# Shaping an antibody against a DUF4351 protein

The target is the DUF4351 domain-containing protein of Planktothrix agardhii: MTQGRAEGRAEGRAEGRAEGRAEGIEIGQINLIKRQLKRQLGELNQSIEDSLSQLSSEQLSALAEAIFDFSSVGDLSSWLETNCPS

The starting antibody Fv, numbered sequentially along each chain: VH: QVQLKESGPGILQPSQTLSLTCSFSGFSLDDDYASISWIRQPSGKGLEWLAHILSDGDEYYNPSLKSRLKISKDTSNNQVFLKITSVDTADTATYYCVQDAMNYWGQGTSVTVSS VL: DIVLTQSPGSLAVSLGQRATISCRASESLLGKKYILLHWYQQKPGQPPKLLIYRASTRASGIPDRFSGSGSRTDFTLTINPVEADDVATYYCQQFRGSSDTFGAGTKLEIK

Predicted structure:
Amino acid sequence: MTQGRAEGRAEGRAEGRAEGRAEGIEIGQINLIKRQLKRQLGELNQSIEDSLSQLSSEQLSALAEAIFDFSSVGDLSSWLETNCPS
Amino acid sequence: QVQLKESGPGILQPSQTLSLTCSFSGFSLDDDYASISWIRQPSGKGLEWLAHILSDGDEYYNPSLKSRLKISKDTSNNQVFLKITSVDTADTATYYCVQDAMNYWGQGTSVTVSS
Amino acid sequence: DIVLTQSPGSLAVSLGQRATISCRASESLLGKKYILLHWYQQKPGQPPKLLIYRASTRASGIPDRFSGSGSRTDFTLTINPVEADDVATYYCQQFRGSSDTFGAGTKLEIK
Repeated sequence: MTQGRAEGRAEGRAEGRAEGRAEGIEIGQINLIKRQLKRQLGELNQSIEDSLSQLSSEQLSALAEAIFDFSSVGDLSSWLETNCPS
Repeated sequence: QVQLKESGPGILQPSQTLSLTCSFSGFSLDDDYASISWIRQPSGKGLEWLAHILSDGDEYYNPSLKSRLKISKDTSNNQVFLKITSVDTADTATYYCVQDAMNYWGQGTSVTVSS
Repeated sequence: DIVLTQSPGSLAVSLGQRATISCRASESLLGKKYILLHWYQQKPGQPPKLLIYRASTRASGIPDRFSGSGSRTDFTLTINPVEADDVATYYCQQFRGSSDTFGAGTKLEIK
């Protein structure tokens, strides 16, 4: 885009910052939960990672409370099937 | 699980530099969309945003205060810092650090600039 | 800076009634994809707590008696029904501009 003059770039950067902050609430929650799950249960396969990325804010909050009871990836998979059927 | 905690000098004199530390756990500034803001609130008054640092290191400042502010980070130690130079009594407030678009707040640290 | 004007500065509402809090922005808060406004609740001695993000989406754990609505510059936080636990100061925040700004706050009391 040749409207990349300094004025256009500054406007695009400010818009991207604001939109990224608006989007980041849910994405940040997903990233935090994934980090905790990996610490607790080990590596997660892509299917589980994809399922986690689809959770709503309310589902993520419920997962954050449930995570303390998980002992295995199987517990996580069961929780996802029960609470997030799709 | 996510926690942020502010620390600072409590009391300082006019013309000194206020140094604040935000220590956090439960996330990393390497995470996508991770960012930390500093916000202050004088007693009985409203909220004022000061500065914001993103995971990529980009820094943003309140333009009315920009000449006095410096935000920085130490990602490996999970800390973010704010310095405010040349303080006066108008800088007396509770200072908060905040993560994830203002979703996770520290409890705040009180700073008094005594006359 | 984008100025946010909250009204009223304070209100007293009977338990079980509706409270309506207004936030008016000096410029449109409609971004490319999102409305760039949040609502917060703050009780004395505590940090603010996110209630509503992106004008109308309730944050996690927030009861459905809190709702947000708004157009480009005119936004409303509604609490219906008001309960005793809702005594607090409420702030709107914009993050569309190059810097964040907050409204001056609206103090809610029980009549």

Every structure and binding outcome here is a prediction, untested by experiment.

## The loops around target Arg17 and Glu19

Light-chain Tyr34 lies against target Ala22 and Glu23, and its backbone hydrogen-bonds to target Glu19. Light-chain His38 and Ser98 only graze the target. Weaker or stronger: a candidate with proline in place of Tyr34 and arginine in place of both His38 and Ser98?

Weaker, by prediction, with no reliable bound structure. Proline may distort the loop, but the three mutations cannot be separated.

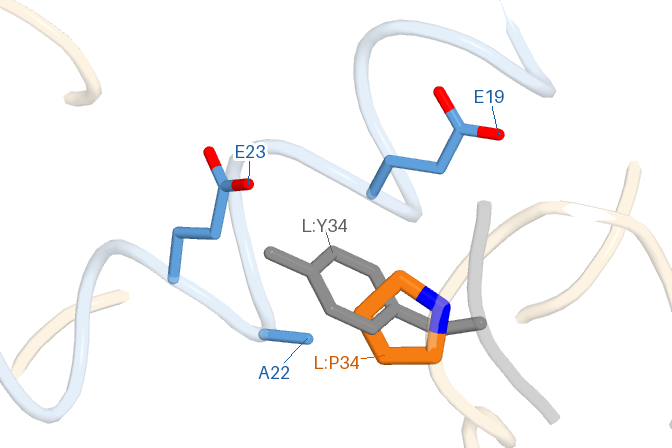
Proline (orange) in place of light-chain Tyr34 (gray), beside target Glu19, Ala22 and Glu23 (blue). Here and below, any dashes link polar atoms that lie close in one sampled model; the text counts only contacts that most of the models share.

Heavy-chain Asp100 and Asn103 make no lasting contact, while the backbone of light-chain Lys33 bonds to target Glu19. Is it an improvement to put valine in place of Asp100, glycine in place of Asn103 and glutamate in place of Lys33?

No, a predicted step backward, and the antibody's placement is uncertain. The new glutamate might repel the target's nearby glutamates.

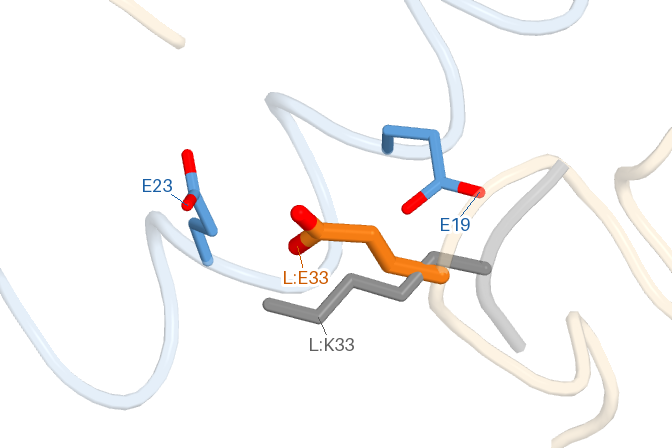
Glutamate in place of light-chain Lys33, with target Glu19 and Glu23.

Light-chain Arg54 forms a salt bridge with target Glu26 and a hydrogen bond to the backbone of target Ala22. Does binding tighten or loosen with tyrosine in place of Arg54 and asparagine in place of light-chain Lys33?

It is expected to loosen. No trustworthy complex emerges, though tyrosine's inability to keep the salt bridge is a plausible cause.

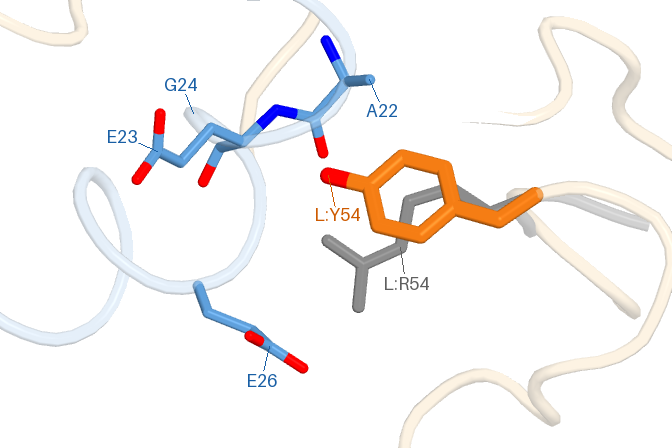
Tyrosine in place of light-chain Arg54, overlaid on the parent's pose near target Ala22 and Glu26.

Heavy-chain Tyr60 rests against target Arg17. Should we worry about phenylalanine in its place, together with threonine in place of heavy-chain Asp100 and tyrosine in place of light-chain Lys33?

Yes, binding is predicted to worsen, with no dependable contacts to explain why. All three candidates lacking Lys33 have slipped, hinting that its positive charge suits this acidic patch.

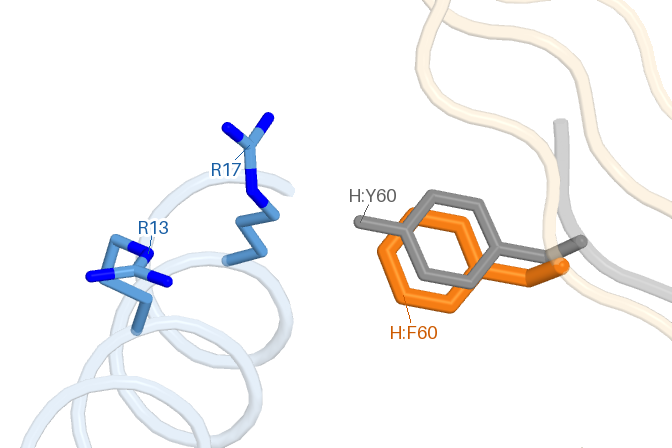
Phenylalanine in place of heavy-chain Tyr60, with target Arg13 and Arg17.

Light-chain Leu36 touches target Ala18. Would valine in its place, with aspartate in place of heavy-chain Tyr60, weaken binding or strengthen it?

Probably neither; the predictions are roughly equal. Valine keeps the contact, and aspartate forms a salt bridge with target Arg17. Heavy-chain His52 loses its hydrogen bond to that arginine, so gains and losses may cancel. The starting design remains the parent sequence.

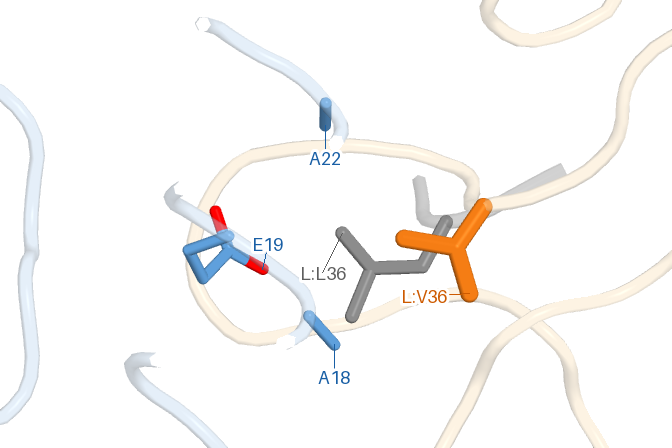
Valine in place of light-chain Leu36, with target Ala18, Glu19 and Ala22.

Heavy-chain Tyr104 just brushes target Leu32. Weaker or stronger: asparagine in its place, threonine in place of heavy-chain Asp100 and arginine in place of light-chain Tyr34?

Weaker in the prediction, which settles on no clear arrangement. Losing the Tyr34 ring beside target Ala22 may contribute.

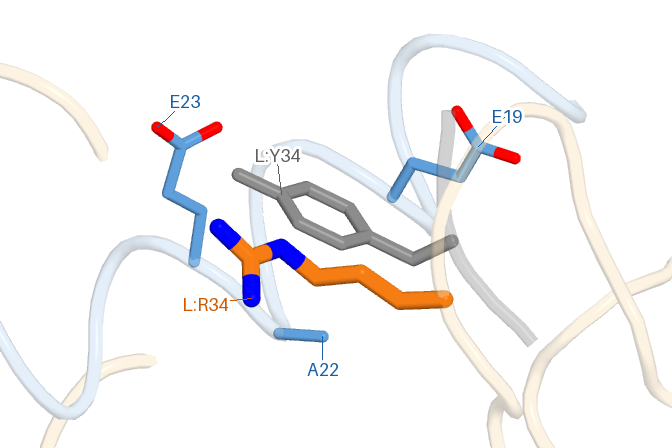
Arginine in place of light-chain Tyr34, with target Glu19, Ala22 and Glu23.

## The surfaces around target Leu32 and Arg21

Light-chain Ser60, in CDR-L2, hydrogen-bonds to target Ser61. Does phenylalanine in place of both this serine and heavy-chain Tyr60 improve on the parent sequence?

Yes, a large predicted improvement, and this candidate becomes the parent sequence. Light-chain Phe60 nestles against target Leu32, Ile33, Gln36 and Ala64, while its backbone bonds to target Gln29. Heavy-chain Phe60 spans target Arg13, Ala14 and Arg17. Covering the largely nonpolar patch around target Leu32 probably helps, though either ring could contribute.

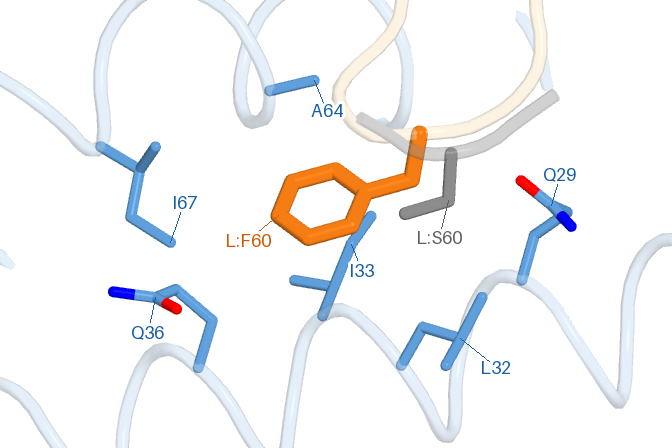
Phenylalanine in place of light-chain Ser60 near target Leu32, Ile33, Gln36 and Ala64, with the old binder overlaid on the new pose.

Heavy-chain Tyr104 now contacts target Gly28 and Leu32, hydrogen-bonding to the glycine's backbone. Is binding tighter or looser with phenylalanine in place of Tyr104 and proline in place of light-chain Phe60?

Far looser, as modelled. Proline reaches only target Gln29, and Phe104 keeps target Leu32 but lacks a hydroxyl for the hydrogen bond. Uncovering the nonpolar patch likely accounts for part of the loss.

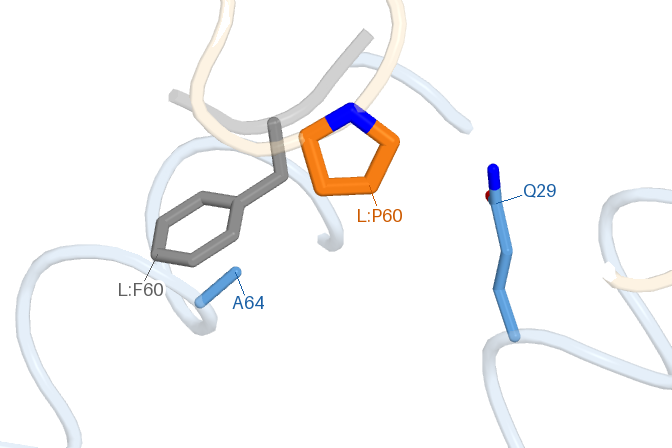
Proline in place of light-chain Phe60 near target Gln29 and Ala64, with the old binder overlaid on the new pose.

Light-chain Asp100 forms salt bridges with target Arg17 and Arg21, while light-chain Arg96 hardly reaches the target. Heavy-chain Ala101 touches target Arg21 and shares a backbone hydrogen bond with target Ile25. Should arginine in place of this Asp100, methionine in place of Arg96 and leucine in place of Ala101 concern us?

Yes, predicted binding falls sharply, and no credible complex appears. A positive charge facing two target arginines would probably be repelled.

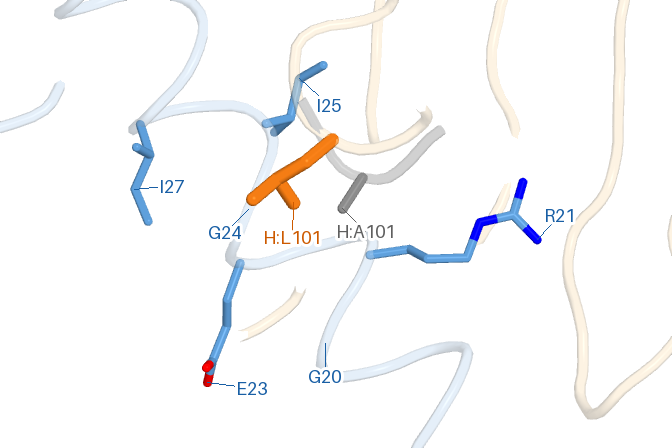
Leucine in place of heavy-chain Ala101, overlaid on the parent's pose near target Arg21 and Ile25.

Heavy-chain Asp100 now forms a salt bridge with target Arg21, and heavy-chain Glu59 skims target Arg13. Would aspartate in place of Glu59, with glutamate in place of both heavy-chain Asp100 and Ala101, make binding weaker or stronger?

Stronger, the prediction says, and all three mutations enter the parent sequence. The Asp59 backbone bonds to target Arg13, Glu100 keeps the salt bridge, and Glu101 adds contact with target Gly24. Extra negative charge may suit this arginine-rich helix.

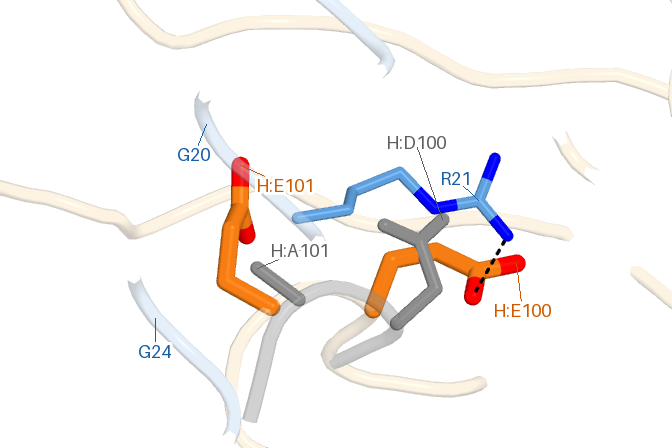
Glutamate in place of heavy-chain Asp100 and Ala101, with target Gly20, Arg21 and Gly24.

## The light chain along target Ala18 to Gln29

Light-chain Tyr34 still lies on target Ala22 and Glu23, and light-chain Leu36 on target Ala18. Is phenylalanine in place of Tyr34, with tyrosine in place of Leu36, an improvement?

No, a computed step backward. Phe34 keeps its contacts and Tyr36 adds target Glu19 and Ala22, but CDR-H3 loses contacts with target Ile25, Ile27 and Asn31. The bulkier residue may nudge the helix away from that loop.

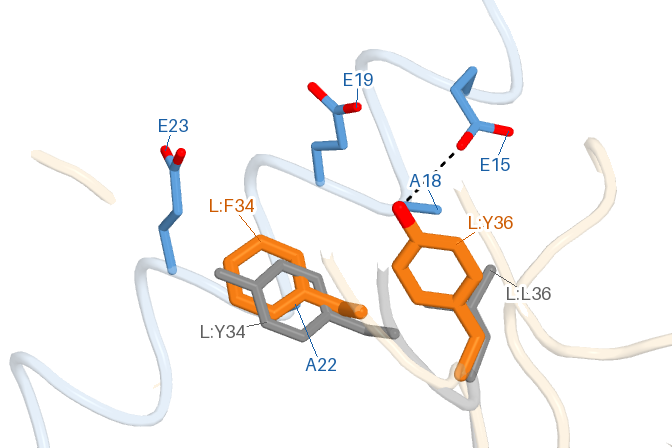
Phenylalanine in place of light-chain Tyr34 and tyrosine in place of light-chain Leu36, with target Ala18, Glu19, Ala22 and Glu23.

Light-chain Tyr53, a framework residue, covers target Ile25, Glu26 and Gln29 and hydrogen-bonds to the glutamate. Does threonine in its place, with valine in place of light-chain Arg96, tighten binding or loosen it?

It is predicted to loosen greatly. Threonine retains only target Ile25, Val96 stays peripheral, and the antibody shifts. The short side chain seems unable to span what the ring covers.

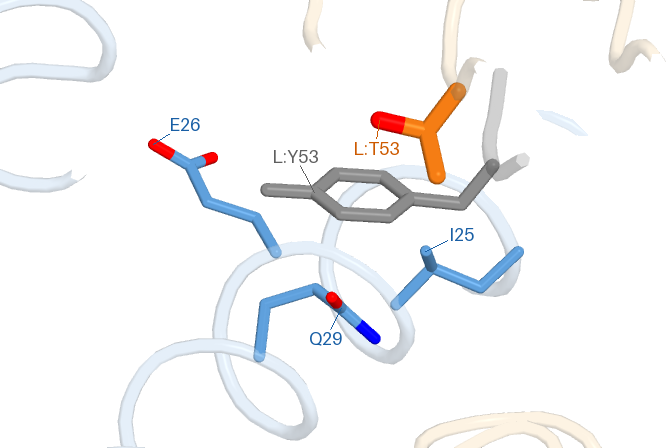
Threonine in place of light-chain Tyr53, with target Ile25, Glu26 and Gln29.

## Across the interface, from target Arg13 to Gln36

Heavy-chain Glu101 meets target Arg21 and Gly24, light-chain Phe60 covers the nonpolar patch, and light-chain Asp100 pairs with two target arginines. Need we worry about alanine in place of Glu101, serine in place of this Phe60 and glutamate in place of Asp100?

Yes, modelled binding is much worse, with no well-defined complex. Two of these mutations undo parts of earlier gains, which may explain the drop.

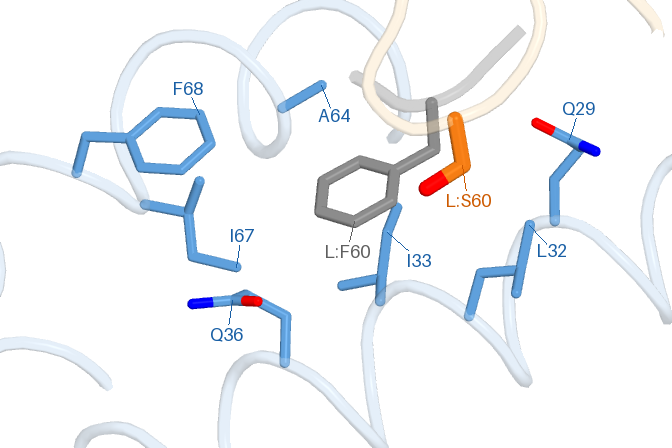
Serine in place of light-chain Phe60, overlaid on the parent's pose near target Leu32, Ile33, Gln36 and Ala64.

Heavy-chain Phe60 leans on target Arg13 and Arg17, and the backbone of light-chain Lys32 bonds to target Glu19. Would tyrosine in place of this Phe60, arginine in place of Lys32 and glutamate in place of light-chain Asp100 weaken binding or strengthen it?

Weaken it, by prediction. Tyr60 hydrogen-bonds to target Arg17, but that arginine loses both heavy-chain His52 and its light-chain salt bridge, as the new glutamate pairs only with target Arg21. These losses probably outweigh the added contacts of light-chain Arg32 with target Glu15 and Glu19.

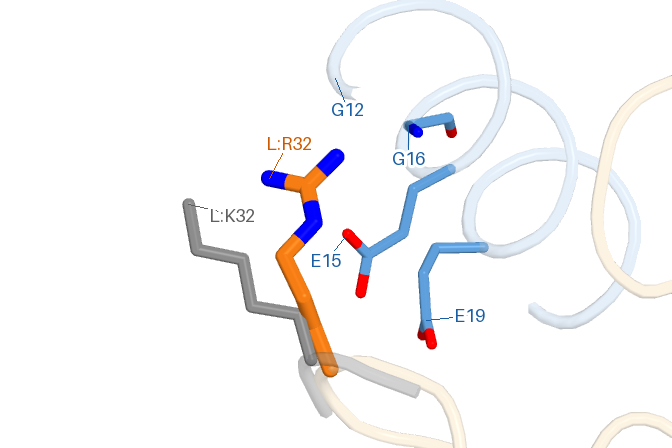
Arginine in place of light-chain Lys32, with target Glu15 and Glu19.

Heavy-chain Met102 touches target Ile27 and Gly28. Light-chain Thr57 has no stable contact, and light-chain Ser98 grazes target Ala14 and Arg17. Weaker or stronger: phenylalanine in place of Met102, serine in place of Thr57 and glutamate in place of Ser98?

Stronger, as computed, and all three are kept. Phe102 stretches across target Gly28, Asn31, Leu32 and Arg35, light-chain Ser57 hydrogen-bonds to target Ser57, and Glu98 remains marginal. The broader ring contact and the new bond may both help.

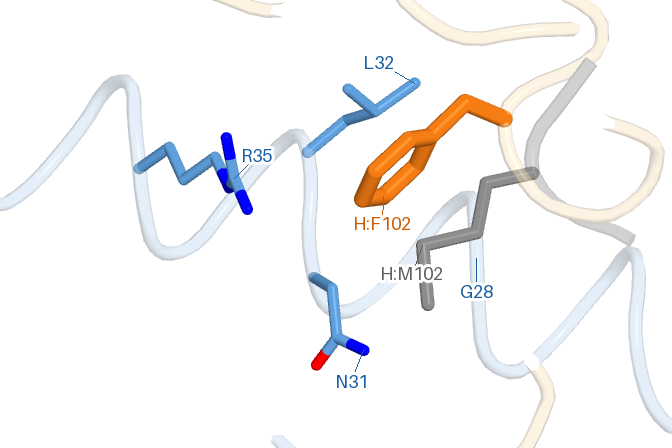
Phenylalanine in place of heavy-chain Met102 near target Gly28, Asn31, Leu32 and Arg35, with the old binder overlaid on the new pose.

## The whole interface

This last candidate is the best overall, predicted to bind far better than the start: VH: QVQLKESGPGILQPSQTLSLTCSFSGFSLDDDYASISWIRQPSGKGLEWLAHILSDGDDFYNPSLKSRLKISKDTSNNQVFLKITSVDTADTATYYCVQEEFNYWGQGTSVTVSS VL: DIVLTQSPGSLAVSLGQRATISCRASESLLGKKYILLHWYQQKPGQPPKLLIYRASSRAFGIPDRFSGSGSRTDFTLTINPVEADDVATYYCQQFRGESDTFGAGTKLEIK

It carries heavy-chain Asp59, Phe60, Glu100, Glu101 and Phe102, and light-chain Ser57, Phe60 and Glu98.

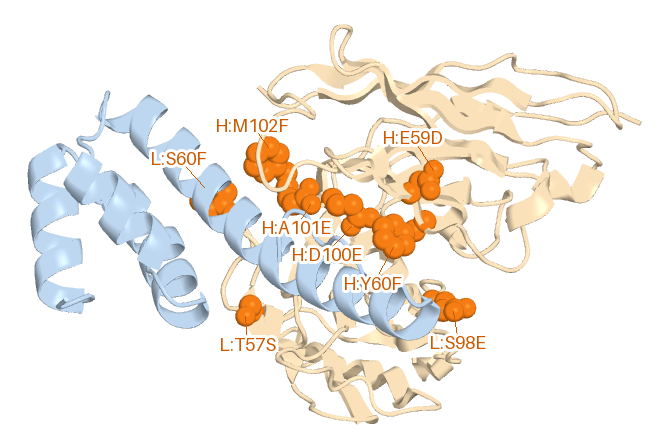
The final complex, with the target pale blue, the antibody pale orange and the mutated side chains as orange spheres.

What does this target want? No mutation is tested alone, so the lessons are inferences. The predictions favor aromatic rings around target Leu32, supplied by light-chain Phe60 and heavy-chain Phe102 and Tyr104. At target Arg17 and Arg21 they favor the acids light-chain Asp100 and heavy-chain Glu100, supported by heavy-chain His52 and Phe60. Between these regions, they favor keeping the ring of light-chain Tyr53 and the charge of light-chain Arg54 at target Glu26, with light-chain Lys33 and Tyr34 near target Glu19 and Glu23.

They argue against shrinking light-chain Tyr53 or Phe60, enlarging light-chain Leu36, and lengthening light-chain Asp100 or reversing its charge.